The target is methylisocitrate lyase.

Target sequence: MTKRQSPGRRLRTLIERDEILVAPGAYDAITGRLIEANGYEAVYMTGGGTVNAHLGLPDTGLATMTEMVENAGRIAQAVSVPVICDADTGYGNAVNTMRTVRAYEAAGVAGIHIEDQVAPKRCGHLDGKQIVPVEEMTGKVRAAAEARADDDFVIIARTDAPAVEGVDKAIERARSYVAAGADVIFSEALTSEEEFRRFADAGVGAPLLANMTEFGKTPYLSTGQFQDIGYSVVIFPMLAFRTMVKAVDNALGELRARGTQTGMLDRMTTREELYKLVDYPTYDQHERRFVREVGERH

Starting minibinder sequence: ARLEGIKRFIEESSLEAIYRMLRFSFRRTLRRFTPEELRELLELIRRRFAQQEDAIDDPEFREAFREQLEQLRAYVEAR

This is the structural model for those sequences.
């Protein structure tokens, strides 16, 4: 009678609760497993972190949809919690966005966000952002909502308009995106706690997602502060990746200086810890049952 | 501000968009409103539905909307 809950339905349940949903960013399957192992109830797939980790390139539109969907699928298979993925601008126009929705949904993720920045992105920062006309983005949002196979698949509309048109116009864009079928609004590029409150207090008609990242113009707010303001989701897209890069860089420098890893063993995941994380015992048991023990008995 | 924003959303949006808000964001979106504010929102939504009820082509959607309105009414009375 009742089918297993889809990833989208599970994500909606988490978003609807009183507690803010915290989704740290993964750039690969092992990071997704670490997030789940630390008790988080959802995993975010970072677009920028995926490009940085997989290609070693800047996040300026250089990855293909297919590359990103492959990573999304690996993460979704590695964890049991819902996965929310960065889908950039939808990888083209509204028709391309329909294909993008279908591909990410088929990969097993719970939802995606698409954004109103112009593609391809310029190799610039906050001052170089460009956004498409509202009508172009609402066309994409309507197409995305129509393309999903499961009505519970979550469409998140990201707006970068605060950096380009200011917070008040970004709120008006958000209202239009909700009217077009967005389930969640991702308000990017806010630069003060007051701006987060103003966006939350606008009553745009959908739950809000906050982006907490490092070393930019966005203030550091805690998950409790975002909850009190009225946000439903907060993502930490680059925390894991930035931490990994620094730790590995330090370890490699130490190896070069000392010629040995023996002074850093207590800062490493042990063999046993890693085996638990990647579920090694289950696969060893399968090999014994279906490969080794079959041969020994016969 | 939140009340005024939600009222504007209800007045300007399609019934489908209002339904999504009720179904998806019901407790989270409405949690911070007083019972008086919730009654005001309920009446506004009822008015929007009444204005367009006969024009709804999909009877399953019409009935689903009525169910969400009843859930909202029950929520408001429990407060």
């Amino acid at each position: 009678m009742t089918k297993r809950q889809s990833p989208g339905r599970r994500l909606r349940t988490l978003i609807e609760r009183d507690e803010i949903l915290v989704a740290p960013g993964a750039y690969d399957a092992i990071t997704g497993r670490l997030i789940e192992a630390n008790g988080y109830e959802a995993v975010y797939m970072t677009g920028g972190g995926t490009v940085n980790a997989h290609l070693g390139l800047p996040d300026t539109g250089l990855a293909t949809m297919t590359e990103m969907v492959e990573n999304a699928g690996r993460i979704a298979q590695a964890v049991s919690v819902p996965v929310i993925c960065d889908a950039d601008t939808g990888y083209g126009n509204a028709v391309n966005t329909m294909r993008t929705v279908r591909a990410y949904e088929a990969a097993g993720v719970a939802g995606i966000h698409i954004e109103d920045q112009v593609a391809p992105k310029r190799c610039g920062h906050l001052d170089g952002k460009q956004i498409v006309p509202v009508e172009e983005m609402t066309g994409k949002v309507r197409a995305a909502a129509e393309a999903r196979a499961d009505d519970d698949f979550v469409i998140i509309a990201r707006t970068d308009a605060p950096a380009v048109e200011g917070v008040d116009k970004a709120i008006e864009r958000a209202r239009s995106y909700v009217a077009a079928g967005a389930d969640v609004i991702f308000s990017e590029a806010l630069t003060s706690e007051e701006e987060f409150r103003r966006f939350a207090d606008a009553g745009v008609g959908a739950p809000l997602l906050a982006n907490m990242t490092e070393f930019g113009k966005t203030p550091y707010l805690s998950t409790g502060q975002f909850q009190d303001i009225g946000y439903s989701v907060v993502i930490f897209p680059m925390l894991a990746f930035r931490t990994m890069v620094k730790a590995v860089d330090n370890a490699l420098g130490e190896l070069r200086a000392r010629g040995t890893q023996t002074g850093m063993l207590d800062r490493m995941t042990t063999r046993e810890e890693l085996y638990k994380l990647v579920d090694y015992p289950t696969y060893d048991q399968h090999e014994r049952r279906f490969v080794r023990e079959v041969g020994e008995r016969h | 501000a939140r009340l005024e924003g939600i009222k504007r959303f209800i007045e300007e949006s399609s019934l489908e968009a209002i339904y999504r808000m009720l179904r998806f964001s019901f407790r989270r979106t409405l949690r911070r409103f007083t019972p008086e504010e919730l009654r005001e929102l309920l009446e506004l939504i009822r008015r929007r539905f009444a204005q367009q009820e006969d024009a709804i082509d999909d009877p399953e959607f019409r009935e689903a909307f009525r169910e969400q309105l009843e859930q909202l009414r029950a929520y408001v009375e429990a407060r």

Every structure and outcome here is a computer prediction, and none is a measurement.

What does R8Y, in the binder's first helix, do to the starting design?

Result: Predicted affinity decreases. The binder's Arg8 forms a salt bridge with target Glu172 while lying against the like-charged Arg175. Tyrosine keeps the contact with Arg175 but gives up the bridge, which suggests that the charge pairing is worth more than relief from the neighbouring positive charge. The starting design remains the parent.

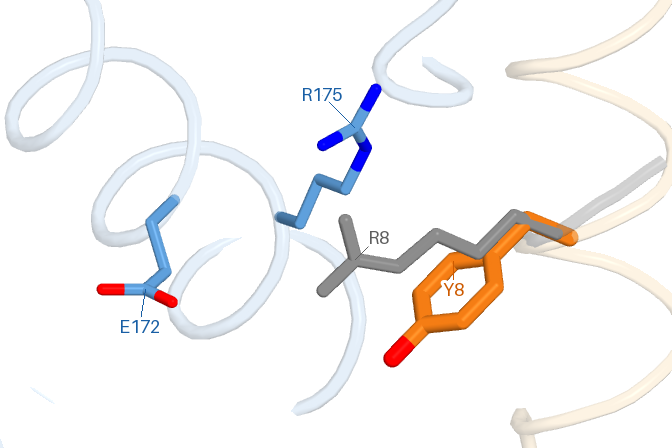
R8Y beside Glu172 and Arg175, with the old side chain gray, the new one orange and the target's residues blue. Each close-up shows one of several predicted models, with close polar atoms joined by dashes; the discussion ignores those that don't recur across predictions.

How does the binder fare with I6A+M21K, one edit in each of its first two helices?

Result: Predicted affinity decreases sharply. In the parent, Ile6 rests against target Gly203 and Met21 against Gly205, but the variant cannot be placed reliably. Glycines leave backbone exposed for a nonpolar side chain to cover. Alanine may be too short for that and lysine too polar, though their effects cannot be separated.

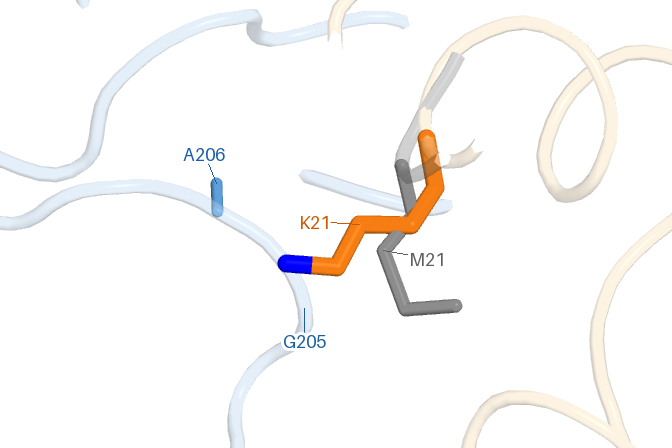
M21K with target Gly205 and Ala206.

What about I6M+M21F at the same two positions?

Result: This pair is expected to help, and the variant becomes the parent. Met6 still covers target Gly203 and Phe21 still covers Gly205, while the binder's Phe9 moves its contact from Val178 to Val204. A flexible methionine and a flat ring plausibly fit this loop more closely, but neither edit can take the credit alone.

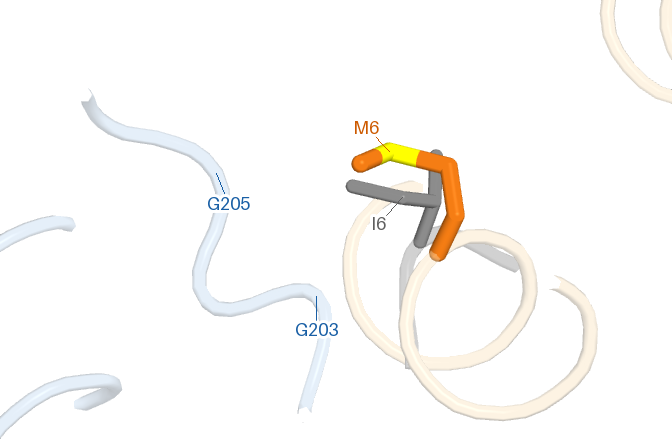
I6M with target Gly203 and Gly205.

What follows from G5M+M6N, neighbours in the first helix?

Result: The pair is expected to hurt badly, so the parent stays. Gly5 only grazes target Arg175, Ala202 and Gly203, and Met6 lies against Gly203. The variant has no dependable placement to compare. Methionine at position 5 may crowd the target, or asparagine may be too polar a cover for Gly203.

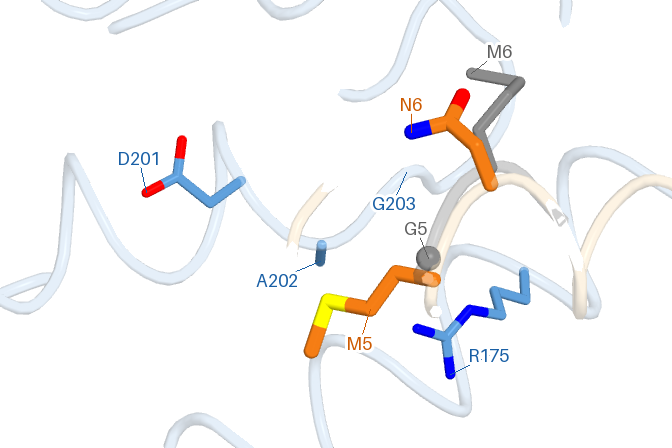
G5M+M6N near target Arg175, Asp201, Ala202 and Gly203.

How does the first helix respond to R2Y+R8D?

Result: There is a large decrease in predicted affinity, and the edits are dropped. Tyr2 keeps the backbone hydrogen bond to target Asp201 and reaches Gly203, but loses arginine's salt bridge with Asp201. Asp8 makes no lasting contact, so the bridge to Glu172 goes too. The binder's Arg32 picks up Asp201 in place of its bond to Asp228. Removing two positive charges and adding a negative one probably suits this acidic surface poorly.

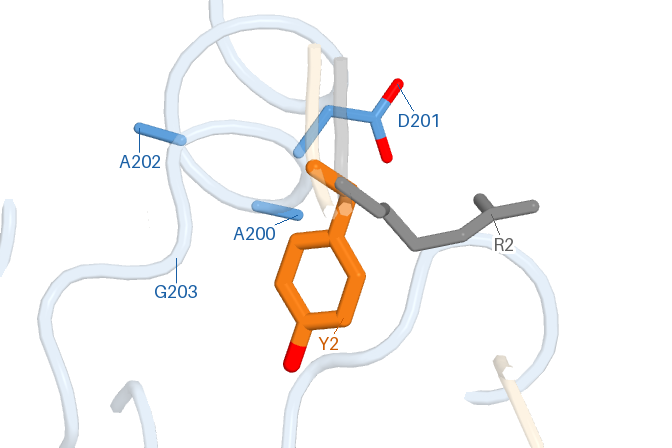
R2Y beside target Ala200, Asp201, Ala202 and Gly203.

What happens in the second helix with R20W+R28M?

Result: Predicted affinity decreases, leaving the parent in place. Arg20 hydrogen-bonds to the backbone of target Val178 and touches Gly181, whereas tryptophan just brushes Ala179. Arg28 bonds to Ser232 and to the backbone of Arg17, Asp18 and Tyr231, which methionine cannot do. The binder shifts, and Met28 settles against Arg12, Ile15, Glu16, Asp183 and Pro207. The arginines' hydrogen bonds likely help hold the helix in register.

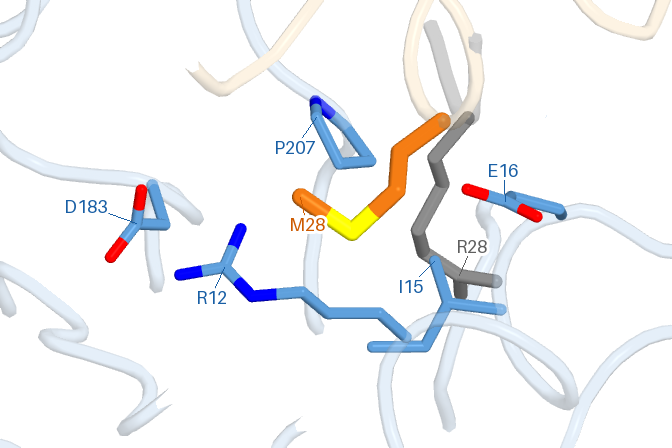
R28M with target Arg12, Ile15, Glu16, Asp183 and Pro207, the old binder laid onto the new pose.

Where does R20Y+R31K, also in the second helix, leave the design?

Result: Predicted affinity decreases steeply, and neither edit is kept. The parent's Arg20 bonds to the Val178 backbone, and its Arg31 forms a salt bridge with target Asp18. The variant's position is too uncertain to read contacts from. Lysine retains the charge, so suspicion falls on a second aromatic ring at position 20, but that edit is never isolated.

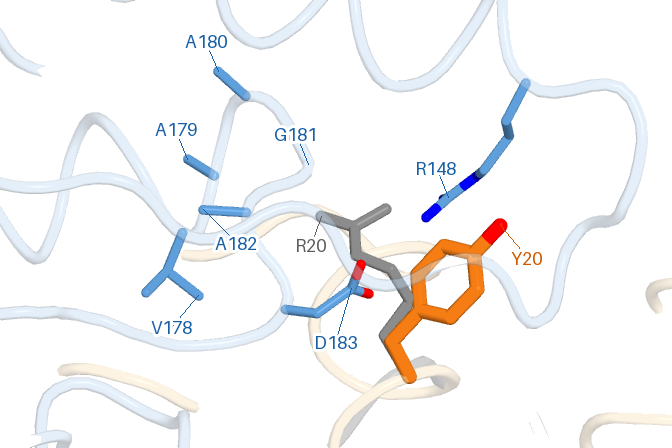
R20Y near target Arg148 and the stretch from Val178 to Asp183, the variant laid onto the parent's pose.

What does R28K do by itself?

Result: Predicted affinity is essentially unchanged, and the parent keeps its arginine. Lysine preserves the hydrogen bonds to the backbone of target Asp18 and Tyr231 and still lies against Ser232. It lacks the bonds to Arg17 and Ser232 and the contact with Glu16. A long, positively charged donor that reaches those two backbone groups appears to be enough.

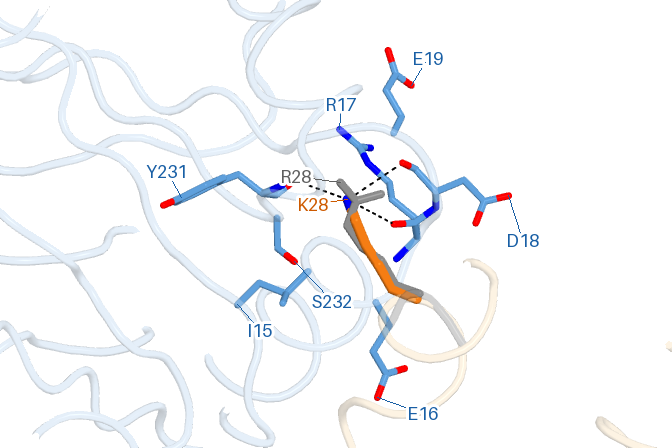
R28K with target Ile15 through Glu19, Tyr231 and Ser232.

What is the effect of A1S+R32H, at the binder's N-terminus and in the loop after its second helix?

Result: Together they are expected to hurt, and are set aside. Ala1 skims target Asp201, and serine adds only a faint touch of Ala202. The clearer change is at position 32, where arginine hydrogen-bonds to the Asp228 backbone and histidine finds no stable partner.

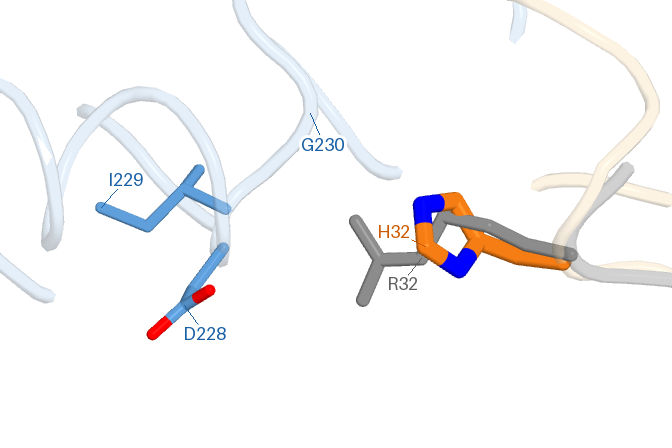
R32H near target Asp228, Ile229 and Gly230.

And R32H alone?

Result: Predicted affinity decreases again, so Arg32 stays. Histidine comes into only glancing contact with target Asp228 and Gly230, and the backbone hydrogen bond is gone. This edit is thus sufficient for a loss without A1S. Shorter and mostly uncharged, histidine probably cannot reach the carbonyls at the end of this target helix as arginine does.

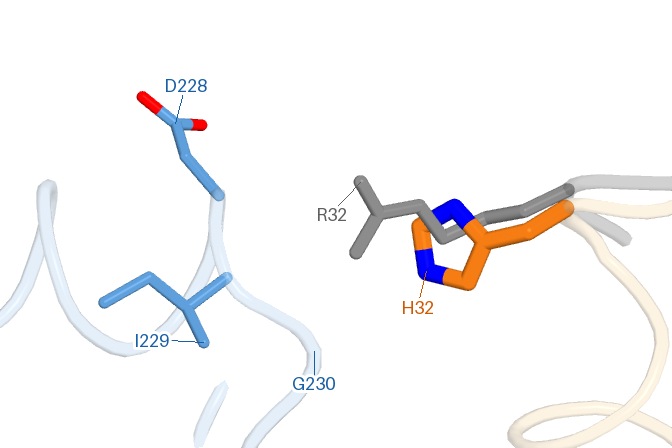
R32H as a single edit, with target Asp228, Ile229 and Gly230.

How do G5L+S25F, in the first and second helices, affect binding?

Result: They are expected to hurt greatly, and the parent is retained. Gly5 sits near target Gly203 and Ser25 fits against Pro207, while the variant yields no trustworthy arrangement. Both edits put bulk where a small residue faces the target, so crowding is a reasonable guess. Both variants that enlarge Gly5 fare badly, though each carries another edit.

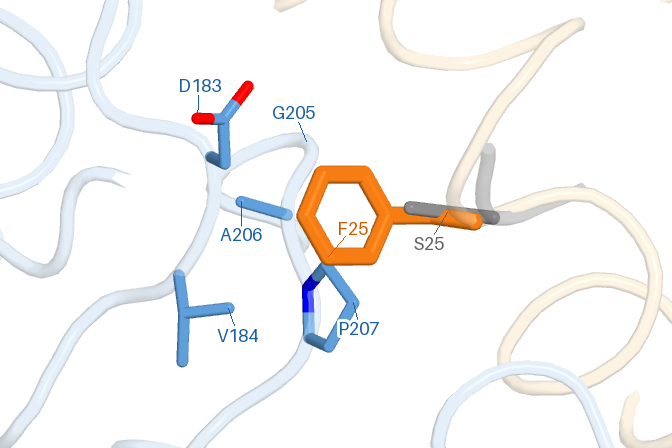
S25F with target Asp183, Val184, Gly205, Ala206 and Pro207, the variant laid onto the parent's pose.

What comes of A17T in the second helix?

Result: Predicted affinity increases greatly, and this variant becomes the parent. Ala17 lightly touches target Ala179, and threonine touches Val178 too, just as lightly. The binder's Arg20 loses its contact with Gly181. Threonine's branched side chain may fill a small gap, but these contacts do not explain so large a gain.

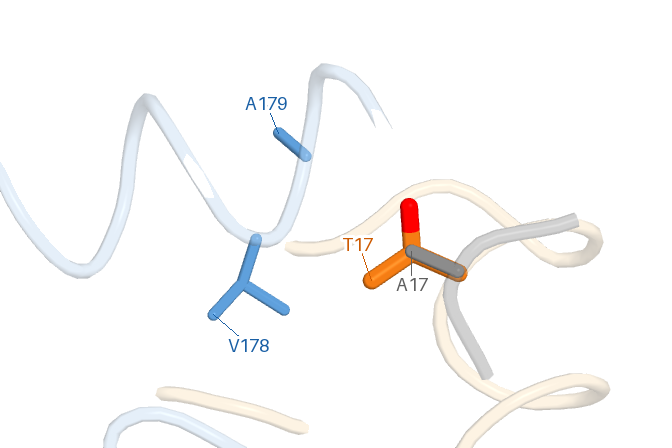
A17T beside target Val178 and Ala179.

How does F9W, in the first helix, compare with this parent?

Result: Predicted affinity decreases by a wide margin, so Phe9 stays. Phenylalanine lies over target Val204 and Gly205. Tryptophan keeps both, adds Arg175 and Gly203, and hydrogen-bonds to the Val204 backbone. However, the binder's Arg8 loses Glu172 and Arg175, and Arg32 loses its bond to Asp228. The larger ring seems to gain its own contacts at the expense of those elsewhere.

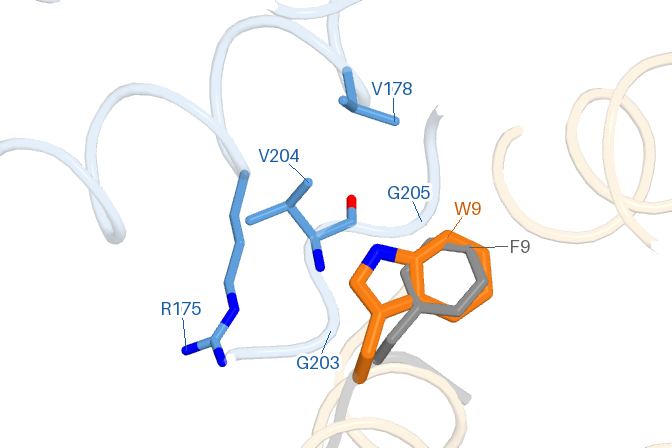
F9W with target Arg175, Val178, Gly203, Val204 and Gly205.

What does R32H+R62K do, with the second edit in the binder's fourth helix?

Result: The combination is expected to hurt severely and is not carried forward. In this parent, Arg32 bonds to the backbone of target Asp228 and Ile229 and rests against Gly230. Histidine merely grazes Asp228 and Gly230, and the binder's Arg31 loses a contact with Asp18. Neither residue at position 62 engages the target consistently. R32H is the likelier cause, given its earlier result, although R62K could contribute indirectly.

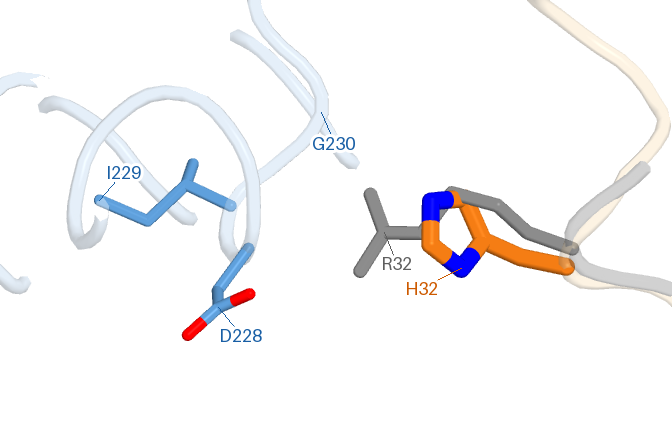
R32H from the R32H+R62K variant, with target Asp228, Ile229 and Gly230.

What do R23A+T29I, both in the second helix, bring?

Result: Predicted affinity increases, and both edits are kept. Position 23 only brushes target Glu16, whether it is arginine or alanine. Thr29 has no regular partner, whereas isoleucine nestles against Ala206, extending the nonpolar cover of the target loop. That may account for the gain, even though the binder's Arg2 loses its salt bridge with Asp201, but R23A could share the credit.

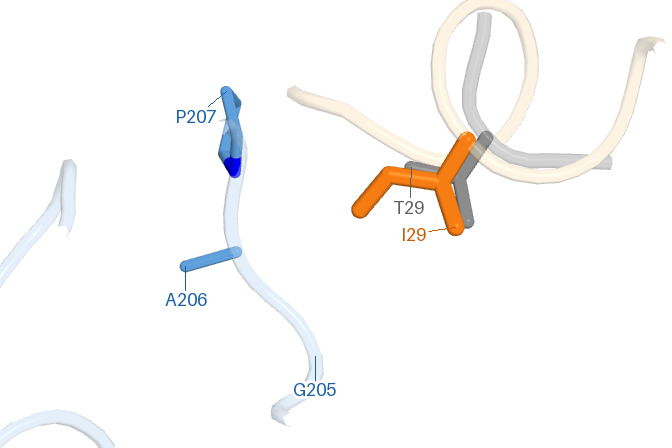
T29I with target Gly205, Ala206 and Pro207.

This last variant is the best overall. It carries I6M+A17T+M21F+R23A+T29I, has a confidently modelled interface, and is predicted to bind far better than the starting design.

Final sequence: ARLEGMKRFIEESSLETIYRFLAFSFRRILRRFTPEELRELLELIRRRFAQQEDAIDDPEFREAFREQLEQLRAYVEAR

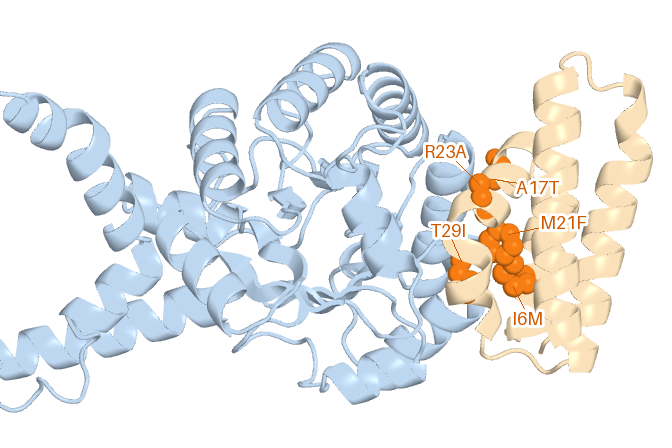
The whole final complex, with the target pale blue, the binder pale orange and the side chains that differ from the start as orange spheres.

For this target, the predictions favor a fitted nonpolar cover over the loop from Gly203 to Pro207. The binder supplies Met6 on Gly203, Phe9 on Val204 and Gly205, Phe21 on Gly205 and Ile29 on Ala206. Its Phe24, never edited, lies against target Arg12, Ile15, Glu16, Asp183 and Pro207. Threonine is favored over alanine at binder position 17, beside target Val178 and Ala179, for reasons the contacts leave open.

Around that cover, they favor long, positively charged side chains. The binder's Arg8 pairs with Glu172, Arg20 bonds to the Val178 backbone, and Arg32 reaches the backbone around Asp228 and Ile229. Either arginine or lysine at position 28 can bond to the backbone of Asp18 and Tyr231.

The clearest things to avoid, each tested alone, are tyrosine at binder position 8, tryptophan at 9 and histidine at 32. With less certainty, since the evidence comes from paired edits, the predictions also favor keeping positions 5 and 25 small, keeping 6 and 21 large and nonpolar, and leaving aromatic rings out of 20.